# Editing a minibinder against a rubrerythrin domain

The surface covered by the binder was almost entirely helical, with leucines, tyrosines and a methionine lying among polar and charged side chains. It belonged to a rubrerythrin diiron-binding domain-containing protein from the TACK group of archaea, and the sequence used may represent one domain of that protein.

Target sequence: MEAGLLPGYRYNRPVLLEMAVAAEESARAFYSALSRRFPGHAAFFNQLAGDEEQHAKTYRRLLSGGEAYASEEERKLADRYIQALETSGLVSSLRKGAERAGEVGDLKSAMQAAVQMEKDTVLLYHSIAMAAGNEDRREIYSIIDVELSHLAKIESLLKTV

Starting binder, 63 residues: MSRLEKLRELVEKYLGFNSPQVKKALEIFIERGDPEEVIILLESVIRYGIKTNPELKKAYESI

The predicted pose of the binder on its target:
Amino acid sequence: MEAGLLPGYRYNRPVLLEMAVAAEESARAFYSALSRRFPGHAAFFNQLAGDEEQHAKTYRRLLSGGEAYASEEERKLADRYIQALETSGLVSSLRKGAERAGEVGDLKSAMQAAVQMEKDTVLLYHSIAMAAGNEDRREIYSIIDVELSHLAKIESLLKTV
Amino acid sequence: MSRLEKLRELVEKYLGFNSPQVKKALEIFIERGDPEEVIILLESVIRYGIKTNPELKKAYESI
């Protein structure tokens, strides 16, 4: 049986990790564009873009590693939930970072878009972590911790805007 | 109030998981699956969130 999608599953490990890479590259593009649009906050946005670049590198490194999965029951649950996230448009919206950065009208709406992107990212990555073996799961949760710290920083700045 | 509804309120209130896409995804998952699977998912998210949110921990322990 060839590697790839197992019977009854839509998402194998490479597909899930490539989905995460795409989301991270889009997040980097989002924050890079915001740094240019809002130069008074360029250092802040560039720091966040740098973190997203490091996350993309982490997910690519995991792609080169061996196959490891959660239990069959956890994989099945994660697969169905990720299908729902894709059908809802959440996954596709996370790939539109540069477009989203261009559509915001001011700093407040940019920060609000960032808050929503960070929340959606955490939910997607938690779903991917549910399918993952222990080593991948630890790495994904470390990334989620950083995304939650971004959310906290952005929400704090929103109080001043 | 069902356990599923209580858990949804907790993630929305304390973790801010309330985007239109997230809400739509949860509705799709409930429609296509069974409520026990949604409960397992939401409890997994909450157990992670408790590490950084004491108010969530208190609220979760009360349901």

The binder met this surface through its second and third helices and the loop preceding the second. All structures and binding effects described here were computed, and none was measured by experiment. Each mutant was made from the best design so far, called the reference, and compared with it.

## Y48->Q

Y48, on the binder's third helix, packed against Y141, I144 and L148 of the target. Once it was replaced by glutamine, predicted binding stayed level with the reference, and the edit was not kept.

Q48 touched the target's H126, Y141 and I144 but no longer L148, while binder L41 lost contact with target M130. The aromatic ring was apparently dispensable despite its hydrophobic neighbours.

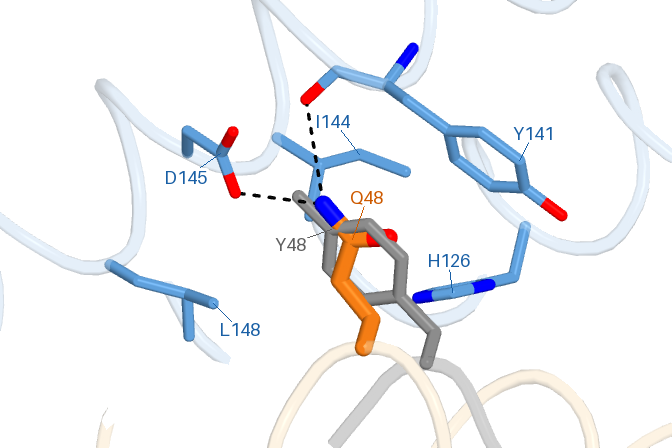
Y48->Q near target H126, Y141, I144 and L148, with the old side chain gray, the new one orange and target residues blue. Here and below, any dashes link polar atoms that lie close in one sampled model; the description keeps to bonds found in a majority of the models.

## A25->G and E37->D

A25, on the second helix, packed against target L85. E37, on the third, lay against target L77 and formed a salt bridge with target R80. Together the edits were expected to leave binding as it was, and neither was retained.

G25 only grazed the target's A84 and S88, whereas D37 preserved both interactions of the glutamate. Losing the alanine methyl group and shortening the acid seemed tolerable in combination.

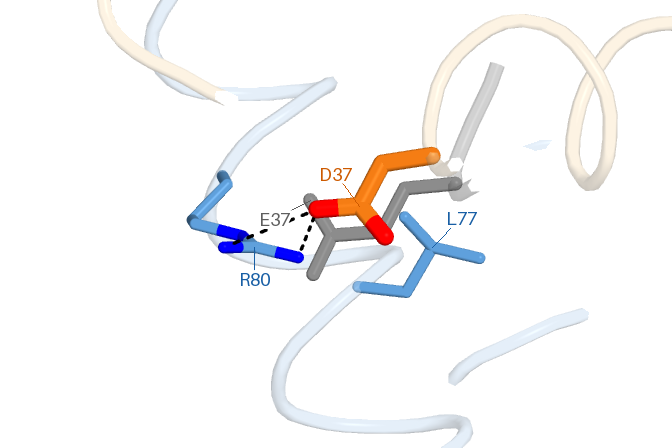
E37->D beside target L77 and R80.

## Q21->F

Q21, near the start of the second helix, packed against target L90 and took part in a backbone hydrogen bond with target S88. The phenylalanine mutant was predicted to bind less strongly and was discarded.

The complex could not be modelled with confidence, so no new contacts could be assigned. A large, rigid ring may have been hard to accommodate beside the target's loop at G89.

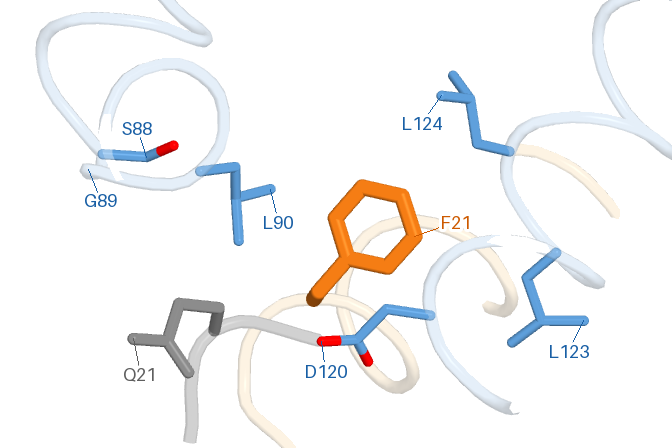
Q21->F near target S88, G89 and L90.

## E37->R

This edit reversed the charge of E37, which touched target L77 and paired with target R80. With arginine in place, binding was expected to match the reference, which therefore stood.

R37 gave up the salt bridge but kept L77, and reached target M130, packing against it and hydrogen bonding to its backbone. Binder K24 also gained contact with target T87. These interactions may have compensated for the lost ion pair.

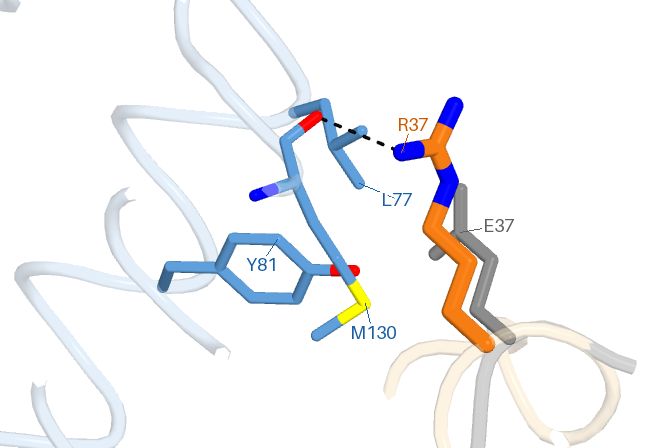
E37->R with target L77, Y81 and M130, the old binder laid onto the new pose.

## L26->M

L26, on the second helix, had no persistent contact with the target. L26->M was predicted to leave binding unchanged and was not adopted.

Methionine found no lasting partner either. Exchanging similarly sized hydrophobic side chains plausibly disturbed little.

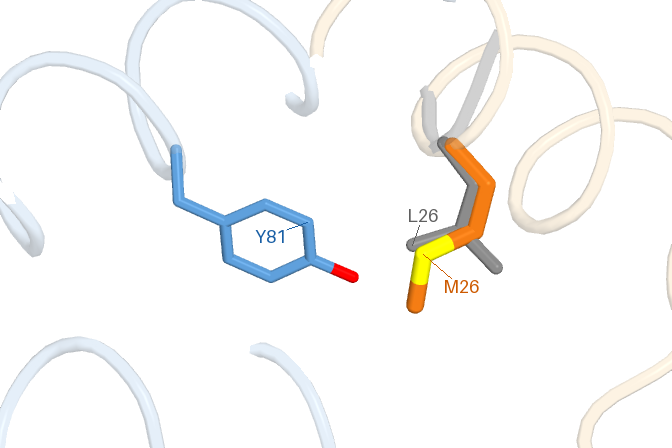
L26->M with target Y81.

## Y48->S

This edit replaced the tyrosine resting on target Y141, I144 and L148 with a much smaller residue. The serine mutant was predicted to bind more strongly, and it became the reference.

S48 abandoned that packing and hydrogen bonded to target H126, while binder Q21 gained contact with target S93. Since glutamine had brought no gain, polarity alone was an unlikely explanation. A short hydroxyl-bearing side chain may have suited the histidine and let the binder settle differently.

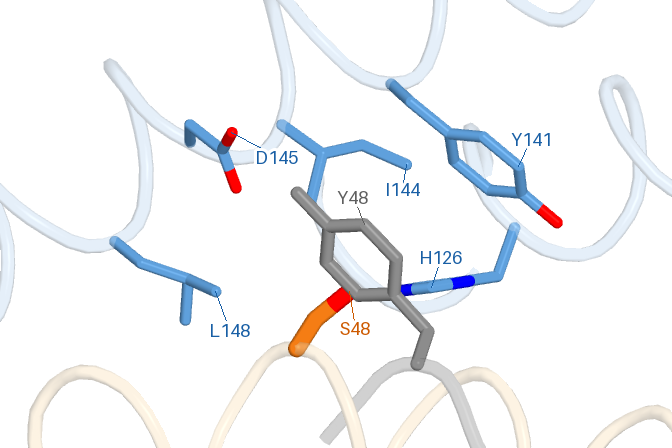
Y48->S near target H126, Y141, I144 and L148.

## R3->Y

R3 lay on the first helix, away from the target. After its replacement by tyrosine, computed binding remained about level, so the reference was unchanged.

Y3 also stayed clear of the target, consistent with a position that mattered little to recognition. A backbone hydrogen bond appeared between binder E37 and target Y81, without evident benefit.

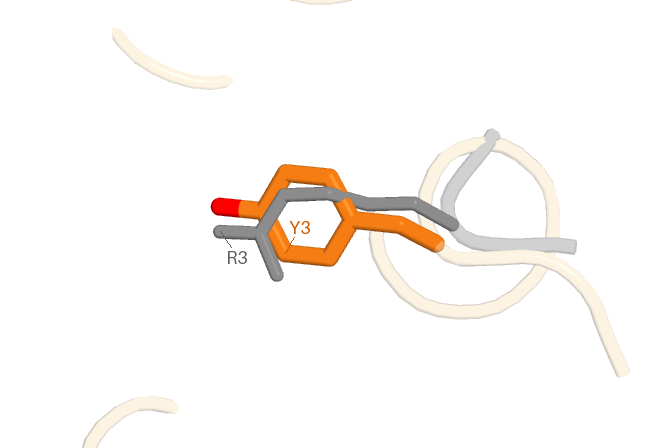
R3->Y, with no target residue close enough to be drawn.

## I28->Q

I28, on the second helix, packed against the target's A84, T87 and S88. I28->Q was expected to weaken binding and was set aside.

Q28 hydrogen bonded to T87 in place of that packing. Binder E37 and L41 gained contacts with target Y81, but binder S19 lost its hydrogen bond to target D120, and binder Q21 and V22 lost their packing on target S93 and D120, respectively. In this background, the binder seemed to shift at the expense of the start of its second helix.

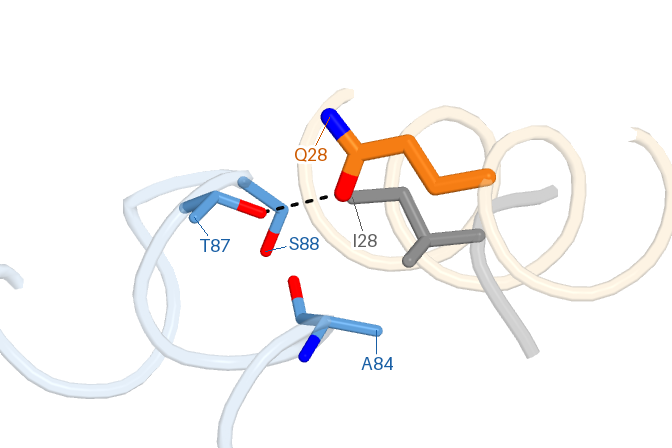
I28->Q beside target A84, T87 and S88.

## E37->D

The glutamate touching target L77 and R80 was shortened, this time without an accompanying edit. The mutant was predicted to bind about as strongly as the reference and was not carried forward.

D37 retained both the packing and the salt bridge. The flexible target arginine could presumably reach either acid.

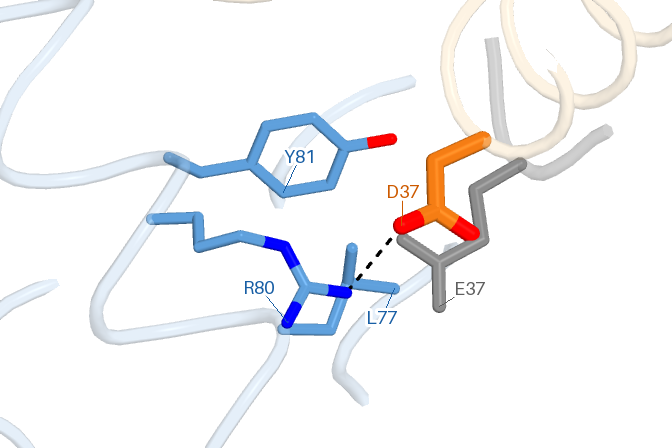
E37->D with target L77, R80 and Y81.

## L26->N and L41->V

In the reference, L26 only brushed target L123, while L41, on the third helix, packed against target H126 and M130. With both edits present, predicted binding fell far below the reference, and the pair was rejected.

No reliable binding arrangement emerged. Asparagine put a polar group in a hydrophobic position, valine shortened an interface side chain, and both favor helices less than leucine does. Either edit could have damaged the fold or the interface, and their effects could not be separated.

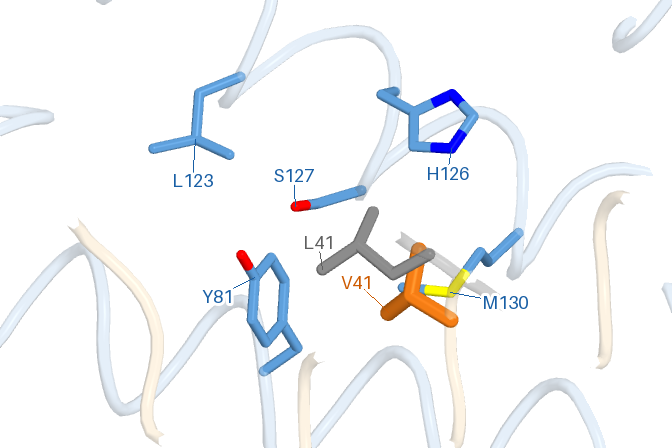
L41->V near target L123, H126 and M130.

## K51->D

K51, on the third helix, formed a salt bridge with target D145. K51->D was predicted to weaken binding, so lysine was retained.

D51 made no stable contact with the target. The edit removed an attraction and put a negative charge near another, which likely accounted for the decline.

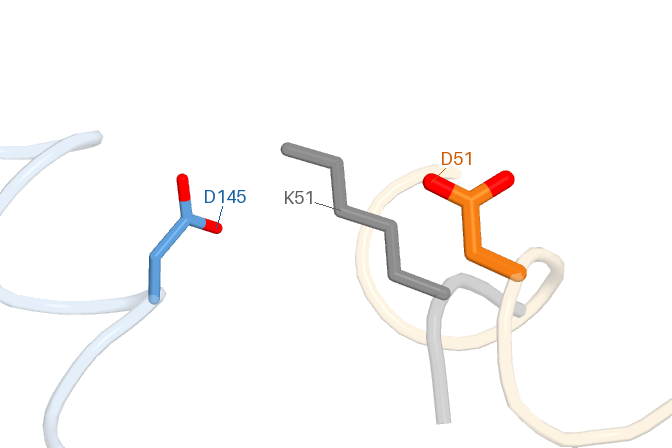
K51->D near target D145.

## V22->A

V22, on the second helix, packed against target D120 and L123. The alanine mutant was predicted to bind far more strongly, and it replaced the reference.

A22 only lightly touched the target's L90, D120 and L123, and binder S44 lost a hydrogen bond to target Y141. These contacts did not explain the gain. Alanine may have relieved crowding, and it also favors a helix more than the beta-branched valine does.

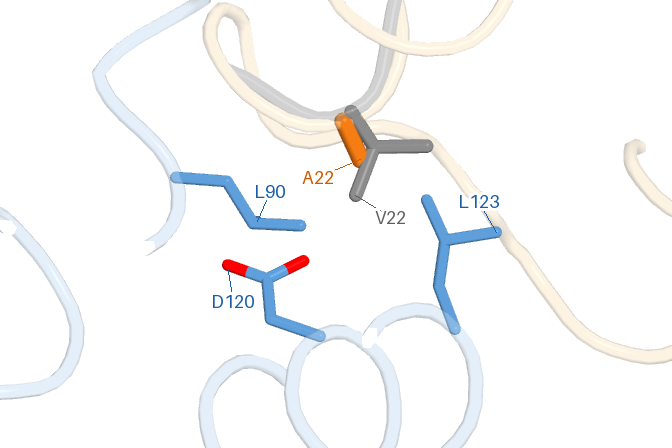
V22->A among target L90, D120 and L123.

## I28->Q and S44->N

I28 still packed against target A84, T87 and S88, and S44, on the third helix, hydrogen bonded to target H126. Once both edits were included, binding was expected to increase, and the double mutant became the reference.

Q28 packed against A84 and T87, and N44 hydrogen bonded to target Y141. Binder K24 gained contact with target T87, and binder R32 with target Q83 and A84. I28->Q alone had been unfavorable, but that was before V22->A, so the difference could have come from asparagine, from the altered background, or from both. Neither edit could be credited individually.

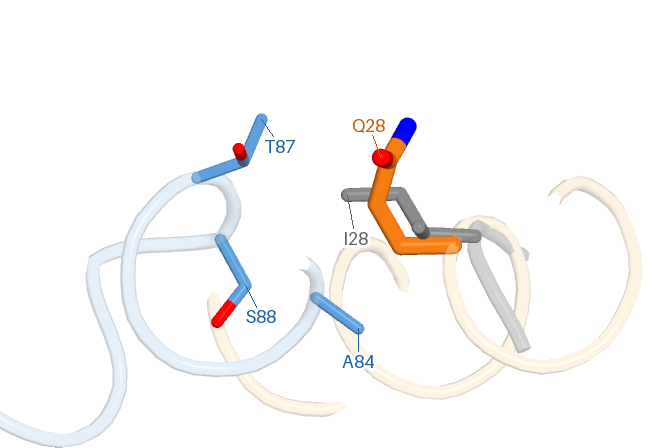
I28->Q with target A84, T87 and S88.

## L7->Q

L7, on the first helix, made no sustained contact with the target. L7->Q was expected to leave binding much as it was and was not kept.

Q7 likewise remained outside the interface. Binder F17 gained packing on target V122, while binder N44 lost its hydrogen bond to target Y141, and these indirect changes may have offset each other.

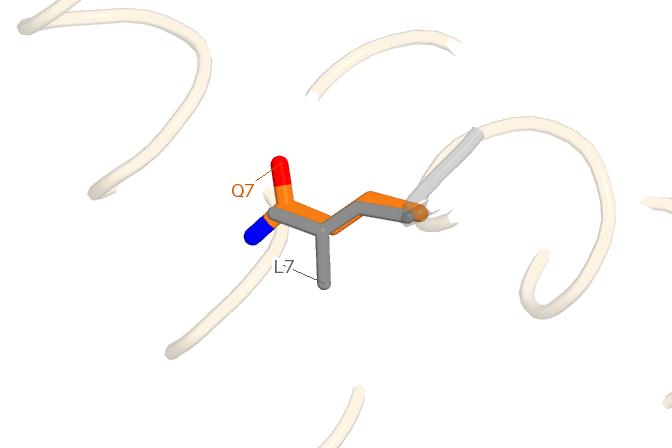
L7->Q, with no target residue near enough to be shown.

## Q21->V

Q21 now packed against the target's G89, L90 and S93. The valine mutant was expected to bind about as strongly, leaving the reference in place.

V21 touched the same residues. Taken with the earlier phenylalanine mutant, this suggested that the site did not need an amide but had limited room for a bulky ring.

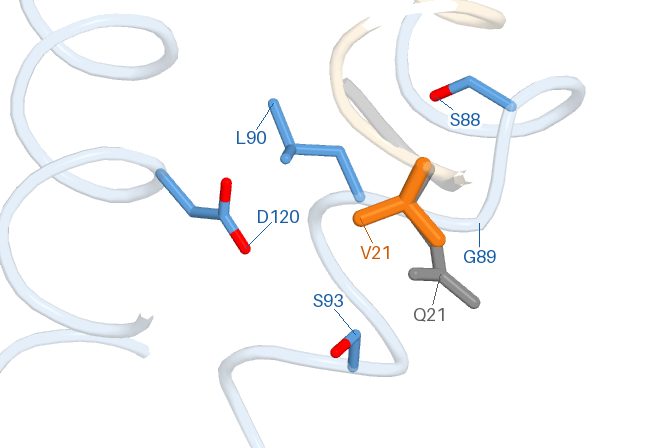
Q21->V beside target G89, L90 and S93.

## N18->V

N18, in the loop before the second helix, only grazed target Q116. With valine there, modelled binding stayed level with the reference, and the edit was dropped.

V18 was just as marginally engaged with Q116, although binder F29 gained packing on target L123. So slight a contact probably offered little reward for added hydrophobicity.

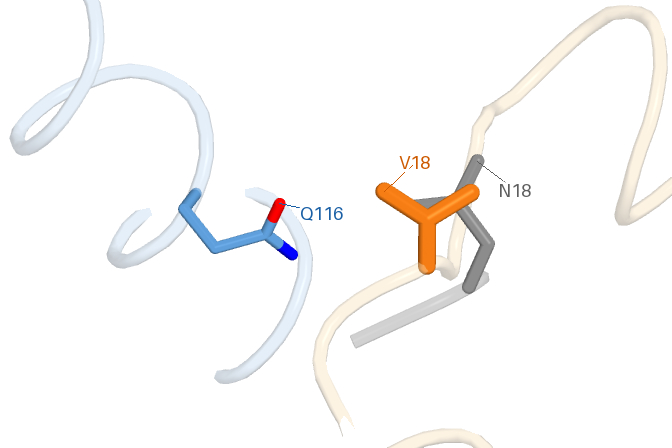
N18->V near target Q116.

## D34->E

D34, in the loop between the second and third helices, had no persistent partner on the target. D34->E was expected to improve binding, and this mutant became the reference.

E34 made no lasting target contact either. Farther away, binder L15 and G16 gained backbone hydrogen bonds with target K119, and binder F17 packed against target V122. The effect was presumably indirect, perhaps through the loop's influence on helix placement, but the contacts did not reveal how.

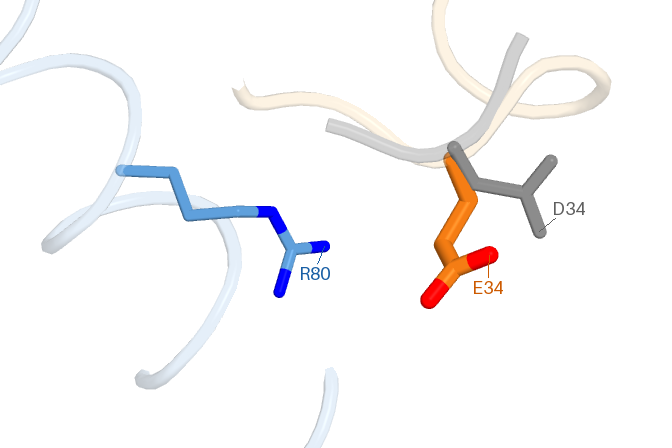
D34->E with target R80.

## T52->I

T52, on the third helix, had no regular contact with the target. The isoleucine mutant was predicted to bind less strongly and was not retained.

I52 packed against target L148 and L151, so added hydrophobic contact accompanied a poorer prediction. The cause was unclear, although the result echoed position 48, where the design had fared better without packing on L148.

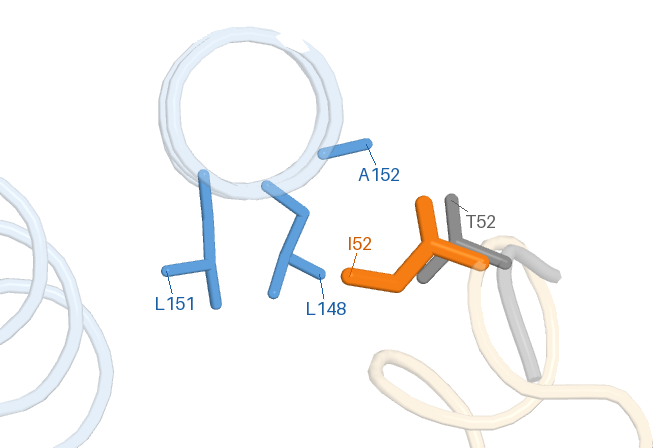
T52->I near target L148, L151 and A152.

## The final design

The best design carried V22->A, I28->Q, D34->E, S44->N and Y48->S. It was predicted to bind far more strongly than the starting binder, and its interface was modelled with confidence.

Final sequence: MSRLEKLRELVEKYLGFNSPQAKKALEQFIERGEPEEVIILLENVIRSGIKTNPELKKAYESI

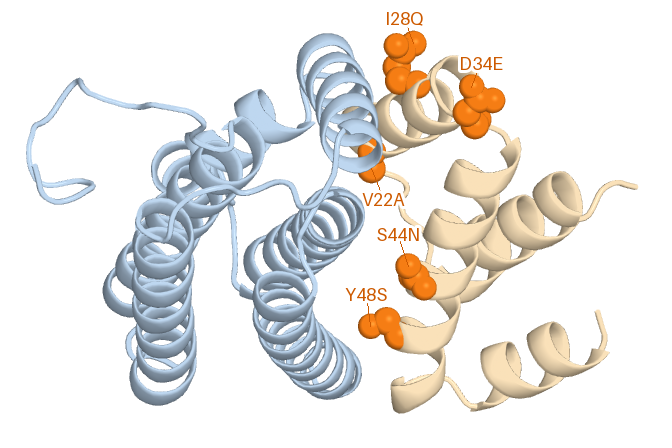
The final complex, with the target pale blue, the binder pale orange and side chains that differ from the start as orange spheres.

## What the target wants from a binder

The predictions favored a hydrophobic centre. Binder F17 covered target K119, V122 and L123, binder F29 lay against target Y81, A84, L85, L123 and S127, and binder L26, I40, L41 and V45 collectively covered target L123, H126 and M130. Most of these positions were never edited, so their importance was inferred from the modelled structure.

Polar interactions surrounded this centre. Binder S19 hydrogen bonded to target D120, binder R32 to target Q83 and T87, and binder N44 to target Y141, while the backbone at binder L15 and G16 engaged target K119. The predictions favored keeping a positive side chain at binder position 51, opposite target D145, whereas position 37 accepted either charge. They preferred small residues at binder positions 22 and 48, namely alanine and serine, and glutamate at loop position 34. Glutamine at position 28 was supported only alongside N44 in the A22 background.

The predictions disfavored a bulky ring at binder position 21, an acid at 51, isoleucine at 52, and the joint replacement of L26 and L41 by asparagine and valine. Overall, they favored preserving the central packing and trimming selected side chains around it over simply enlarging the contact surface.